Mutating a nanobody against a Chryseobacterium protein

The target is a secretion system C-terminal sorting domain-containing protein from Chryseobacterium.

Target sequence: MKNLTTIFILLFLSLFSTSFTDHQNQWENEITECGLRMKFVKLRKTQEFEVPCKSQTKKFVIDYQLNNETVKLNFYNKSKKLIQSAELSGISKKEVSLDYSGSFVVQISSKGGTGSVVIRTN

Starting nanobody, numbered sequentially rather than by an antibody scheme: EVQLAESGGGLVEPGGSLRLSCAASGRIFSIELMGWGRQAPGKQRELVATIGSDGKANYVDSVKGRFTISRDNAKNTVYLQMNSLKPEDTAVYYCNAIVLLSPDFPAFSWGQGTQVTVSS

A model of the two together, with the target as the first chain:
């Protein structure tokens, strides 16, 4: 889990930057089988999540409710090869095809995005 | 904790209008995002509209041109004006909010919902 490492970094960096402490307290997530729910306020740090997926499915749905600041998703296989990207803003539903089945890593980044993102099957 | 109170639901004929309100209360440093979702019987909750602290609104395609979201920052209230209502708009409508309770402490809340029924 990256949260423990982030906590140690924020304690060290609190002498230099208050913004890192604020960003640590403004995030929530839940990892499920072939799915991920994320909620955040003013996302400025890149986060990564390993999503277990034993299904053969390659098609996912992204439901999102965001402000107008762009949130970027990168999908990596277990060998850290980029397999798909999506850029999100506002509110919508996107279908994403991964040319890959199995567990994957989702990287999320933004310059201040606020809202929720849900990655799920169907 | 933040509490969200929805109102304005009811029964309306197709083509009619309703205006939903949602008031946020509690200790609130700032409201970062407010919005509406809805859930029809037997379906998953879907997002409808969102409005940010800058007042910019976003809508899902199925309601664009018919629904308008707005907010009154002085009252910590968001509104959903729903025009040209269709039977497929029938659902429980839920308000949500993303707030800061203090500069570094967020809260993510959903209201309890208000029923909208569009039927002849």

All structures and binding effects here are predicted, not measured, and may be mistaken.

Round 1 puts L33T, L100F and F108I into the binder. The complex is predicted to hold together far less tightly than with the starting design, which remains the baseline. In that design, L33 in CDR1 rests on target Q65, L66, N67 and T114. In CDR3, L100 meets target V41, and F108 covers the target strand from K39 to V41. The variant cannot be placed reliably on the target. Reshaping three hydrophobic contacts at once may spoil the fit, but no single mutation can be blamed.

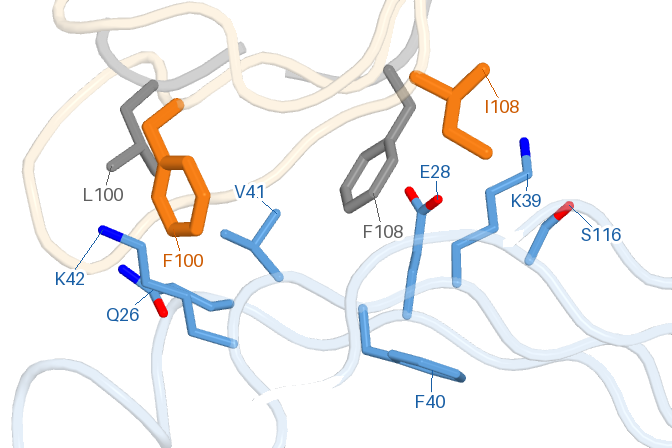
Binder F108I and L100F are overlaid on the baseline pose near target K39, F40 and V41, with old side chains gray, new ones orange and target residues blue. Only one of the repeated predictions is pictured each time, with dashes for its possible hydrogen bonds; a bond that most other predictions lack is treated as absent in the text.

Round 2 tries F108M alone. Following this mutation, the binder is expected to bind more weakly, and the baseline stands. Where the phenylalanine ring lies against target K39, F40 and V41, methionine only grazes K39, Q65 and S116. Binder P106 picks up target W27, but binder E32 loses its salt bridge to target K42. In this setting, a flexible chain seems a poor substitute for a broad, well-seated ring.

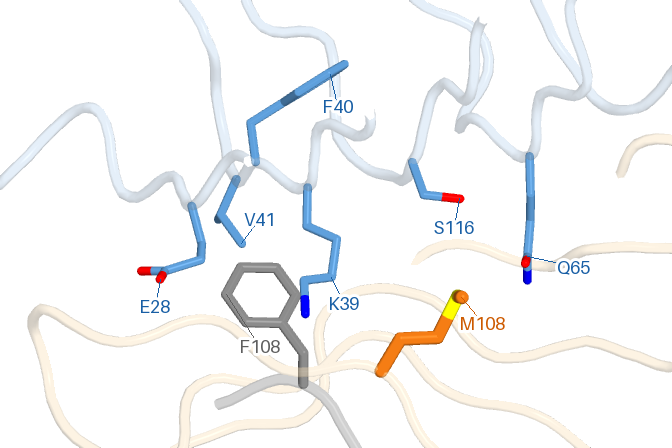
Binder F108M is shown with target K39, F40, V41, Q65 and S116.

Round 3 pairs L33N with D104H. Computed against the baseline, the outcome is strongly negative for binding, and both are dropped. Replacing D104 in CDR3 removes a negative charge near target D22, which looks helpful in principle. Asparagine, however, puts a polar amide where binder L33 offers a hydrocarbon surface to the target's Q65 to N67 strand. That may be the greater cost, though there is no dependable pose to confirm it.

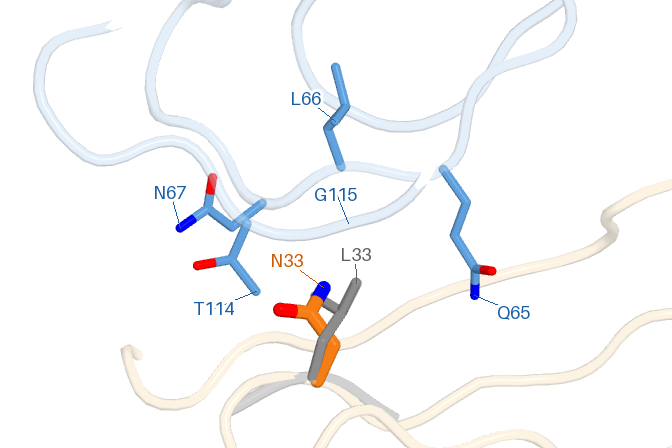
Binder L33N is overlaid on the baseline pose beside target Q65, L66, N67 and T114.

Round 4 tests L33H with L100A. The predicted verdict is a large loss, so neither is kept. Histidine brings a polar ring to the leucine's place on target Q65 to N67, while alanine removes most of the side chain that reaches target V41. The variant's position is uncertain, so lost hydrophobic packing is only a plausible explanation.

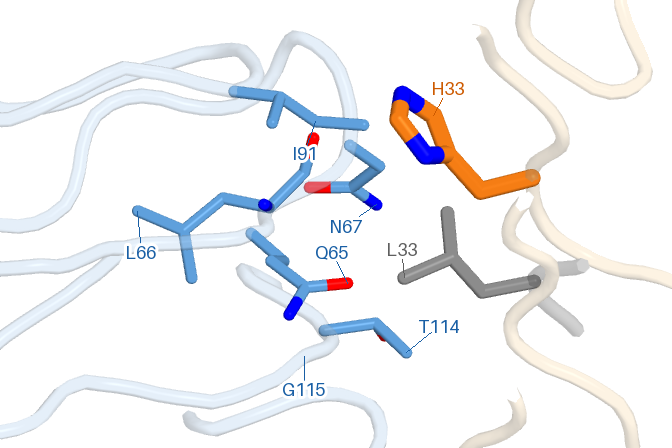
Binder L33H appears with target Q65, L66, N67 and T114.

In round 5, P106T weakens predicted binding and is set aside. Binder P106 in CDR3 leans on target Q26, and the threonine variant has no trustworthy pose to compare. Proline restricts the backbone as well as making contacts, so its removal may leave the loop less well shaped for the target.

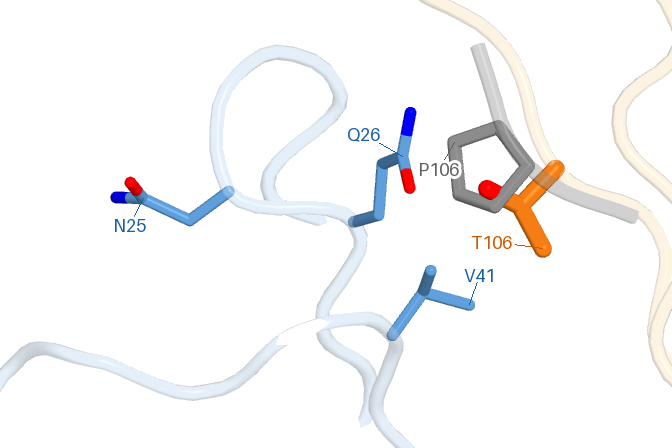
Binder P106T is drawn beside target N25, Q26 and V41.

Round 6 makes I98L in CDR3. The modelled complex is about as tight as the baseline, which stays. Leucine keeps the isoleucine's contacts with target T114 and G115 and adds V41. Binder T50 gains a hydrogen bond to target Q65, and binder L100 and P106 reach target Q26 and W27, respectively. Meanwhile the binder's E32 salt bridge disappears, binder L33 leaves target T114, and binder V60 leaves target I91. The gains and losses appear to cancel.

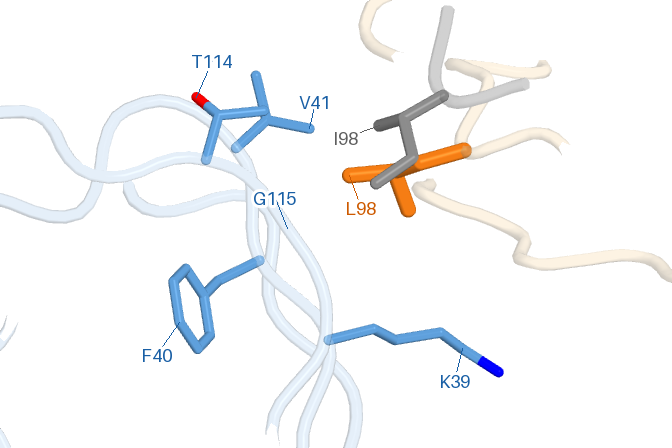
Binder I98L is shown near target V41, T114 and G115.

Round 7 introduces D104G. Afterward, the binder is predicted to bind about as strongly as before, and the mutation is not adopted. Glycine removes the like charge near target D22 but only brushes D22, N25 and Q26. Relieving that repulsion is apparently not enough, or glycine's added flexibility offsets the benefit.

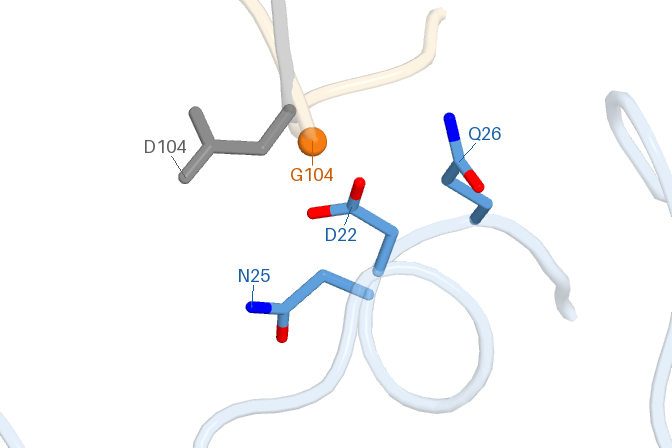
Binder D104G appears beside target D22, N25 and Q26.

Round 8 combines I98L, P103Q and D104Y. The computed outcome is positive for binding, and all three enter the baseline. L98 again adds target V41, and Q103 preserves the backbone hydrogen bond that proline makes to target Q26. Y104 trades the charge near target D22 for packing against N25.

As in round 6, binder T50, L100 and P106 gain contacts, while E32 loses its salt bridge and L33 loses target T114. Binder F108 also comes away from target K39. Because I98L and D104G are each neutral alone, the tyrosine's new packing is an attractive explanation, but P103Q or the combination could matter just as much.

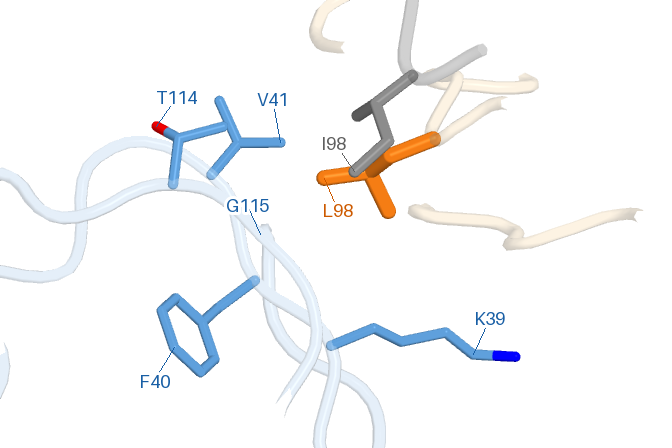
Binder I98L is drawn with target K39, V41, T114 and G115.

Round 9 tests L33Y alone. The verdict is a large predicted loss, and leucine stays. Binder L33 lies against target Q65, L66 and N67, whereas the tyrosine variant finds no convincing placement. This single change shows that the position is sensitive. Together with the earlier substitutions, it suggests a site suited to leucine's particular size and nonpolar shape.

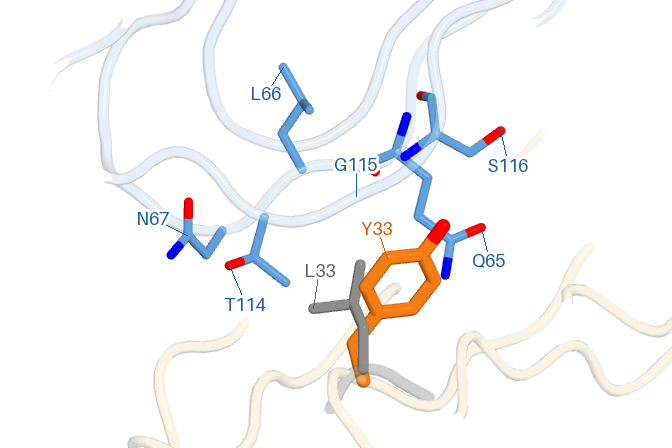
Binder L33Y is overlaid on the baseline pose near target Q65, L66 and N67.

In round 10, T50E, P106H and F108H together sharply weaken predicted binding and are discarded. In the baseline, T50 in CDR2 hydrogen-bonds to target Q65 and touches I91, binder P106 sits on target Q26 and W27, and binder F108 now rests on target Q65 and S116. The new contacts cannot be read with confidence. A charge beside hydrophobic target I91 and another loss of the proline are both possible causes.

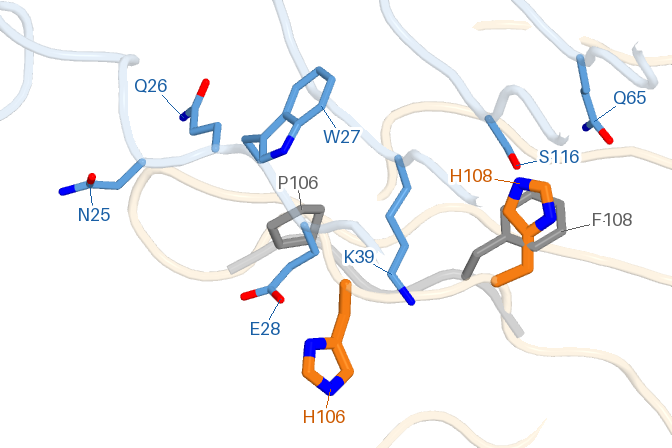
Binder P106H and F108H are overlaid on the baseline pose near target Q26, W27, Q65 and S116.

Round 11 brings N58Q and F105S. The complex is predicted to be tighter than the baseline, so both carry forward. In CDR2, the longer Q58 does what asparagine does, hydrogen-bonding to target N68 and packing against G90. In CDR3, F105 only skims target N25, and serine makes no lasting contact. These contacts do not explain the gain or show which mutation supplies it.

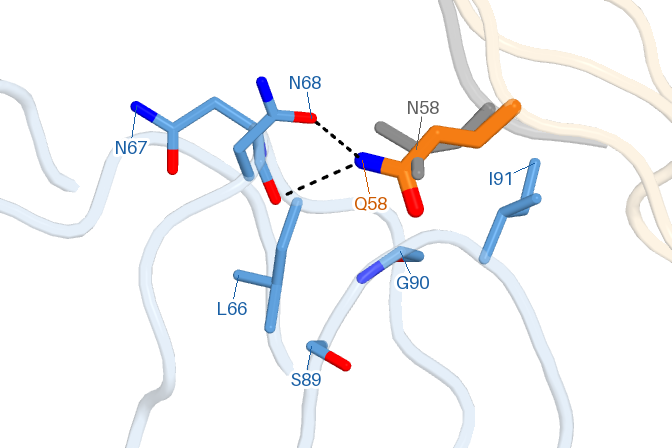
Binder N58Q is shown beside target N68, G90 and I91.

Round 12 applies F108M to this baseline. Following the mutation, the binder is expected to bind more strongly, and methionine is kept. The ring's packing on target Q65 and S116 gives way to faint contacts with K39, Q65 and S116. Binder L98 and P106 both gain target K39, although binder L47 loses target Y64.

The same mutation is unfavorable in round 2, where it removes a ring seated on target K39 to V41. Here the ring has already left that strand, and a slimmer side chain may let its neighbors close in. A mutation's value can depend on the sequence around it.

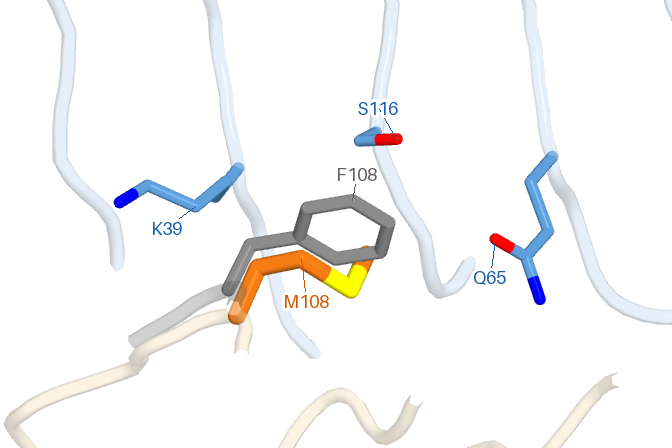
Binder F108M appears with target K39, Q65 and S116.

Round 13 joins Q58N to Y104H. Computed against the baseline, the result is strongly negative for binding, and neither is retained. Binder Q58 by now only packs against target N68 and G90, and asparagine restores the hydrogen bond to N68. Binder Y104 only grazes target N25 and Q26, whereas histidine packs against H23 and hydrogen-bonds to its backbone. The contacts look richer and so leave the loss unexplained.

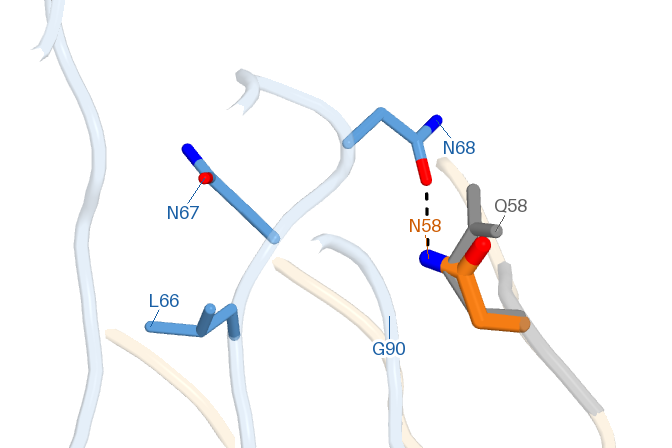
Binder Q58N is drawn near target N67, N68 and G90.

Round 14 tests L98Q with Y104I. The modelled verdict is a large loss, leaving the baseline unchanged. Binder L98 lies against target K39 and G115, while Y104 has only light contact with the target. No reliable pose emerges for the variant. Burying a polar amide in the leucine's place could be costly, but the isoleucine may also contribute.

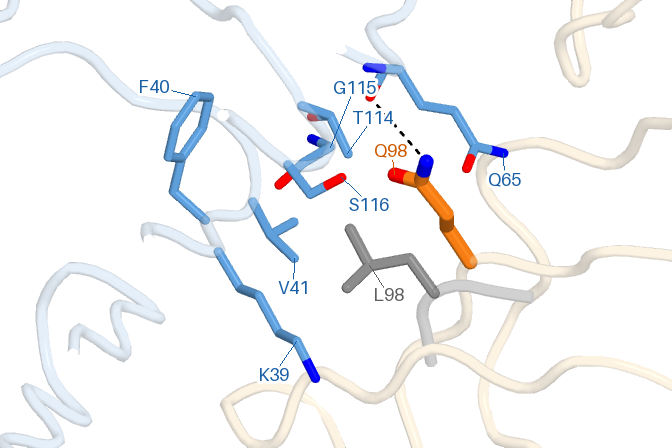
Binder L98Q is shown among target K39, V41, T114 and G115.

In round 15, Q58N with M108D greatly weakens predicted binding, and the pair is dropped. N58 regains its hydrogen bond to target N68, and D108 replaces methionine's light contacts with packing and a salt bridge to target K39. Neither change looks harmful. One possibility is that stripping water from the aspartate costs more than the salt bridge returns.

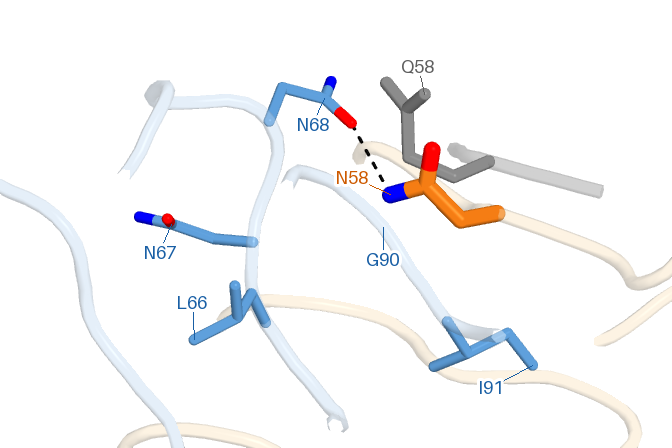
Binder Q58N appears beside target N68, G90 and I91.

Round 16 combines Q58N with A107K. The complex is computed to be about as tight as the baseline, which is retained. N58 again hydrogen-bonds to target N68, and binder position 107 hardly reaches target K39 as either alanine or lysine. Unless lysine hides a penalty, Q58N is fairly harmless, which points to Y104H and M108D as the likelier causes of the losses in rounds 13 and 15.

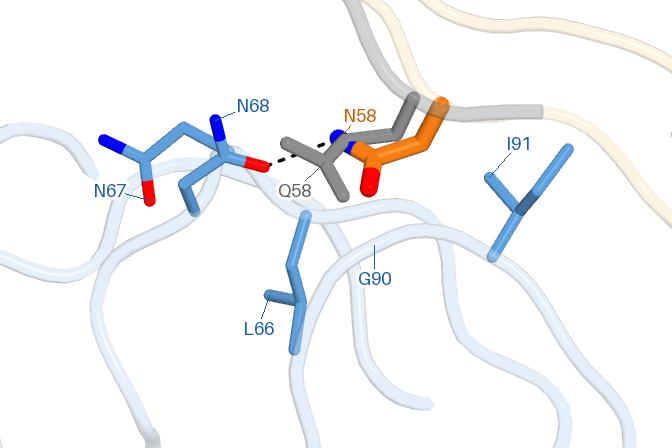
Binder Q58N is shown with target L66, N67, N68 and G90.

Round 17 makes T50A, N96R and Y104F. With these mutations, the binder is predicted to bind far more weakly, so none is kept. Binder T50 and N96, the latter in CDR3, both hydrogen-bond to target Q65. Alanine lacks the needed hydroxyl, arginine is much longer and charged, and phenylalanine removes the hydroxyl from a ring near target N25 and Q26. Disruption around target Q65 is a reasonable guess, but the variant has no dependable pose.

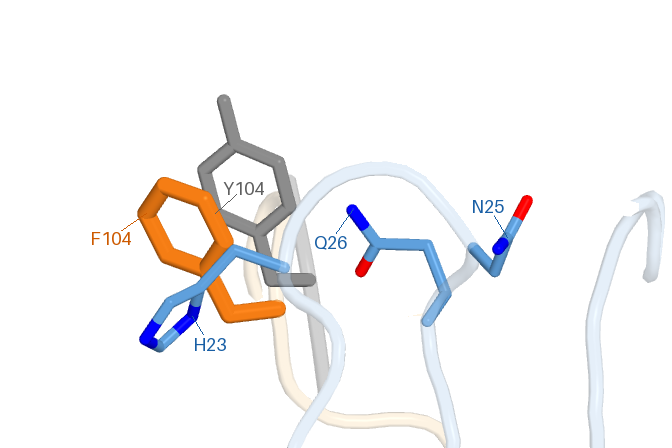
Binder Y104F is drawn beside target H23, N25 and Q26.

Round 18 introduces L33F, T50L and K56L. The computed outcome is strongly negative for binding, and the baseline holds. F33 contacts target T114 and G115 instead of Q65 to N67. L50 still packs against target Q65 and I91 but cannot form the hydrogen bond, and L56 gives up lysine's faint touch on target N68. Binder Q58 and P106 also lose target G90 and K39, respectively. Extra hydrophobic bulk seems not to replace the specific fit around target Q65.

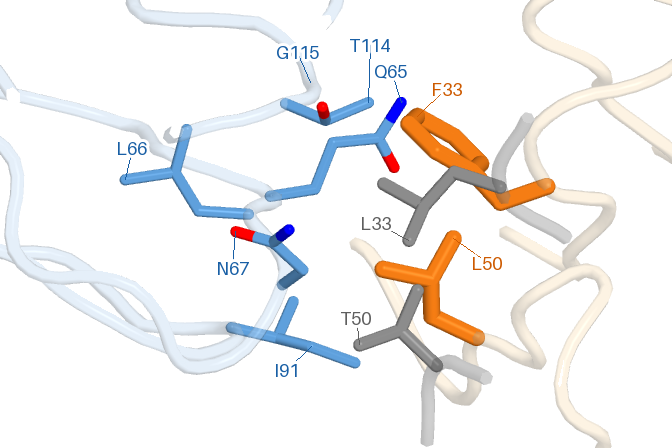
Binder L33F and T50L appear with target Q65, L66, N67, I91, T114 and G115.

The best design overall comes from round 12 and carries N58Q, I98L, P103Q, D104Y, F105S and F108M. It is predicted to bind far better than the starting nanobody, with moderate confidence in the modelled interface.

Final sequence: EVQLAESGGGLVEPGGSLRLSCAASGRIFSIELMGWGRQAPGKQRELVATIGSDGKAQYVDSVKGRFTISRDNAKNTVYLQMNSLKPEDTAVYYCNALVLLSQYSPAMSWGQGTQVTVSS

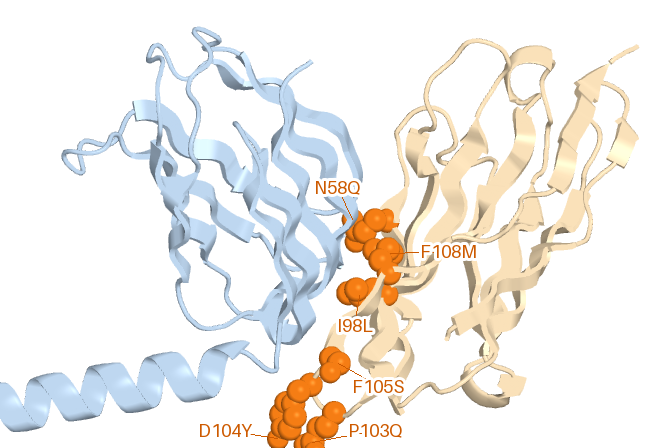
The whole final complex shows the target in pale blue and the binder in pale orange, with side chains that differ from the start as orange spheres.

The predictions favor a binder that fits closely around target Q65. That means leucine at binder position 33 against the Q65 to N67 strand, and small hydrogen-bonding side chains, threonine and asparagine, at 50 and 96. Hydrophobic framework residues L47 and V60 cover target I91, while an amide at binder 58 meets target N68 and G90. In CDR3, the favored residues are leucine at 98 against target K39 and G115, leucine at 100 against target V41, and proline at 106 against target Q26 to E28 and K39. Binder Q103, Y104 and S105 are supported only as parts of combinations, and M108 is favored only once the other mutations are present.

The predictions argue most directly against tyrosine at binder 33 and threonine at 106. Evidence from combined mutations also discourages other replacements at 33, disturbing 50 or 96, glutamine at 98, histidine at 104 and aspartate at 108. On this target, preserving the fitted packing and the hydrogen bonds to Q65 appears to matter more for predicted binding than adding a hydrogen bond or salt bridge elsewhere.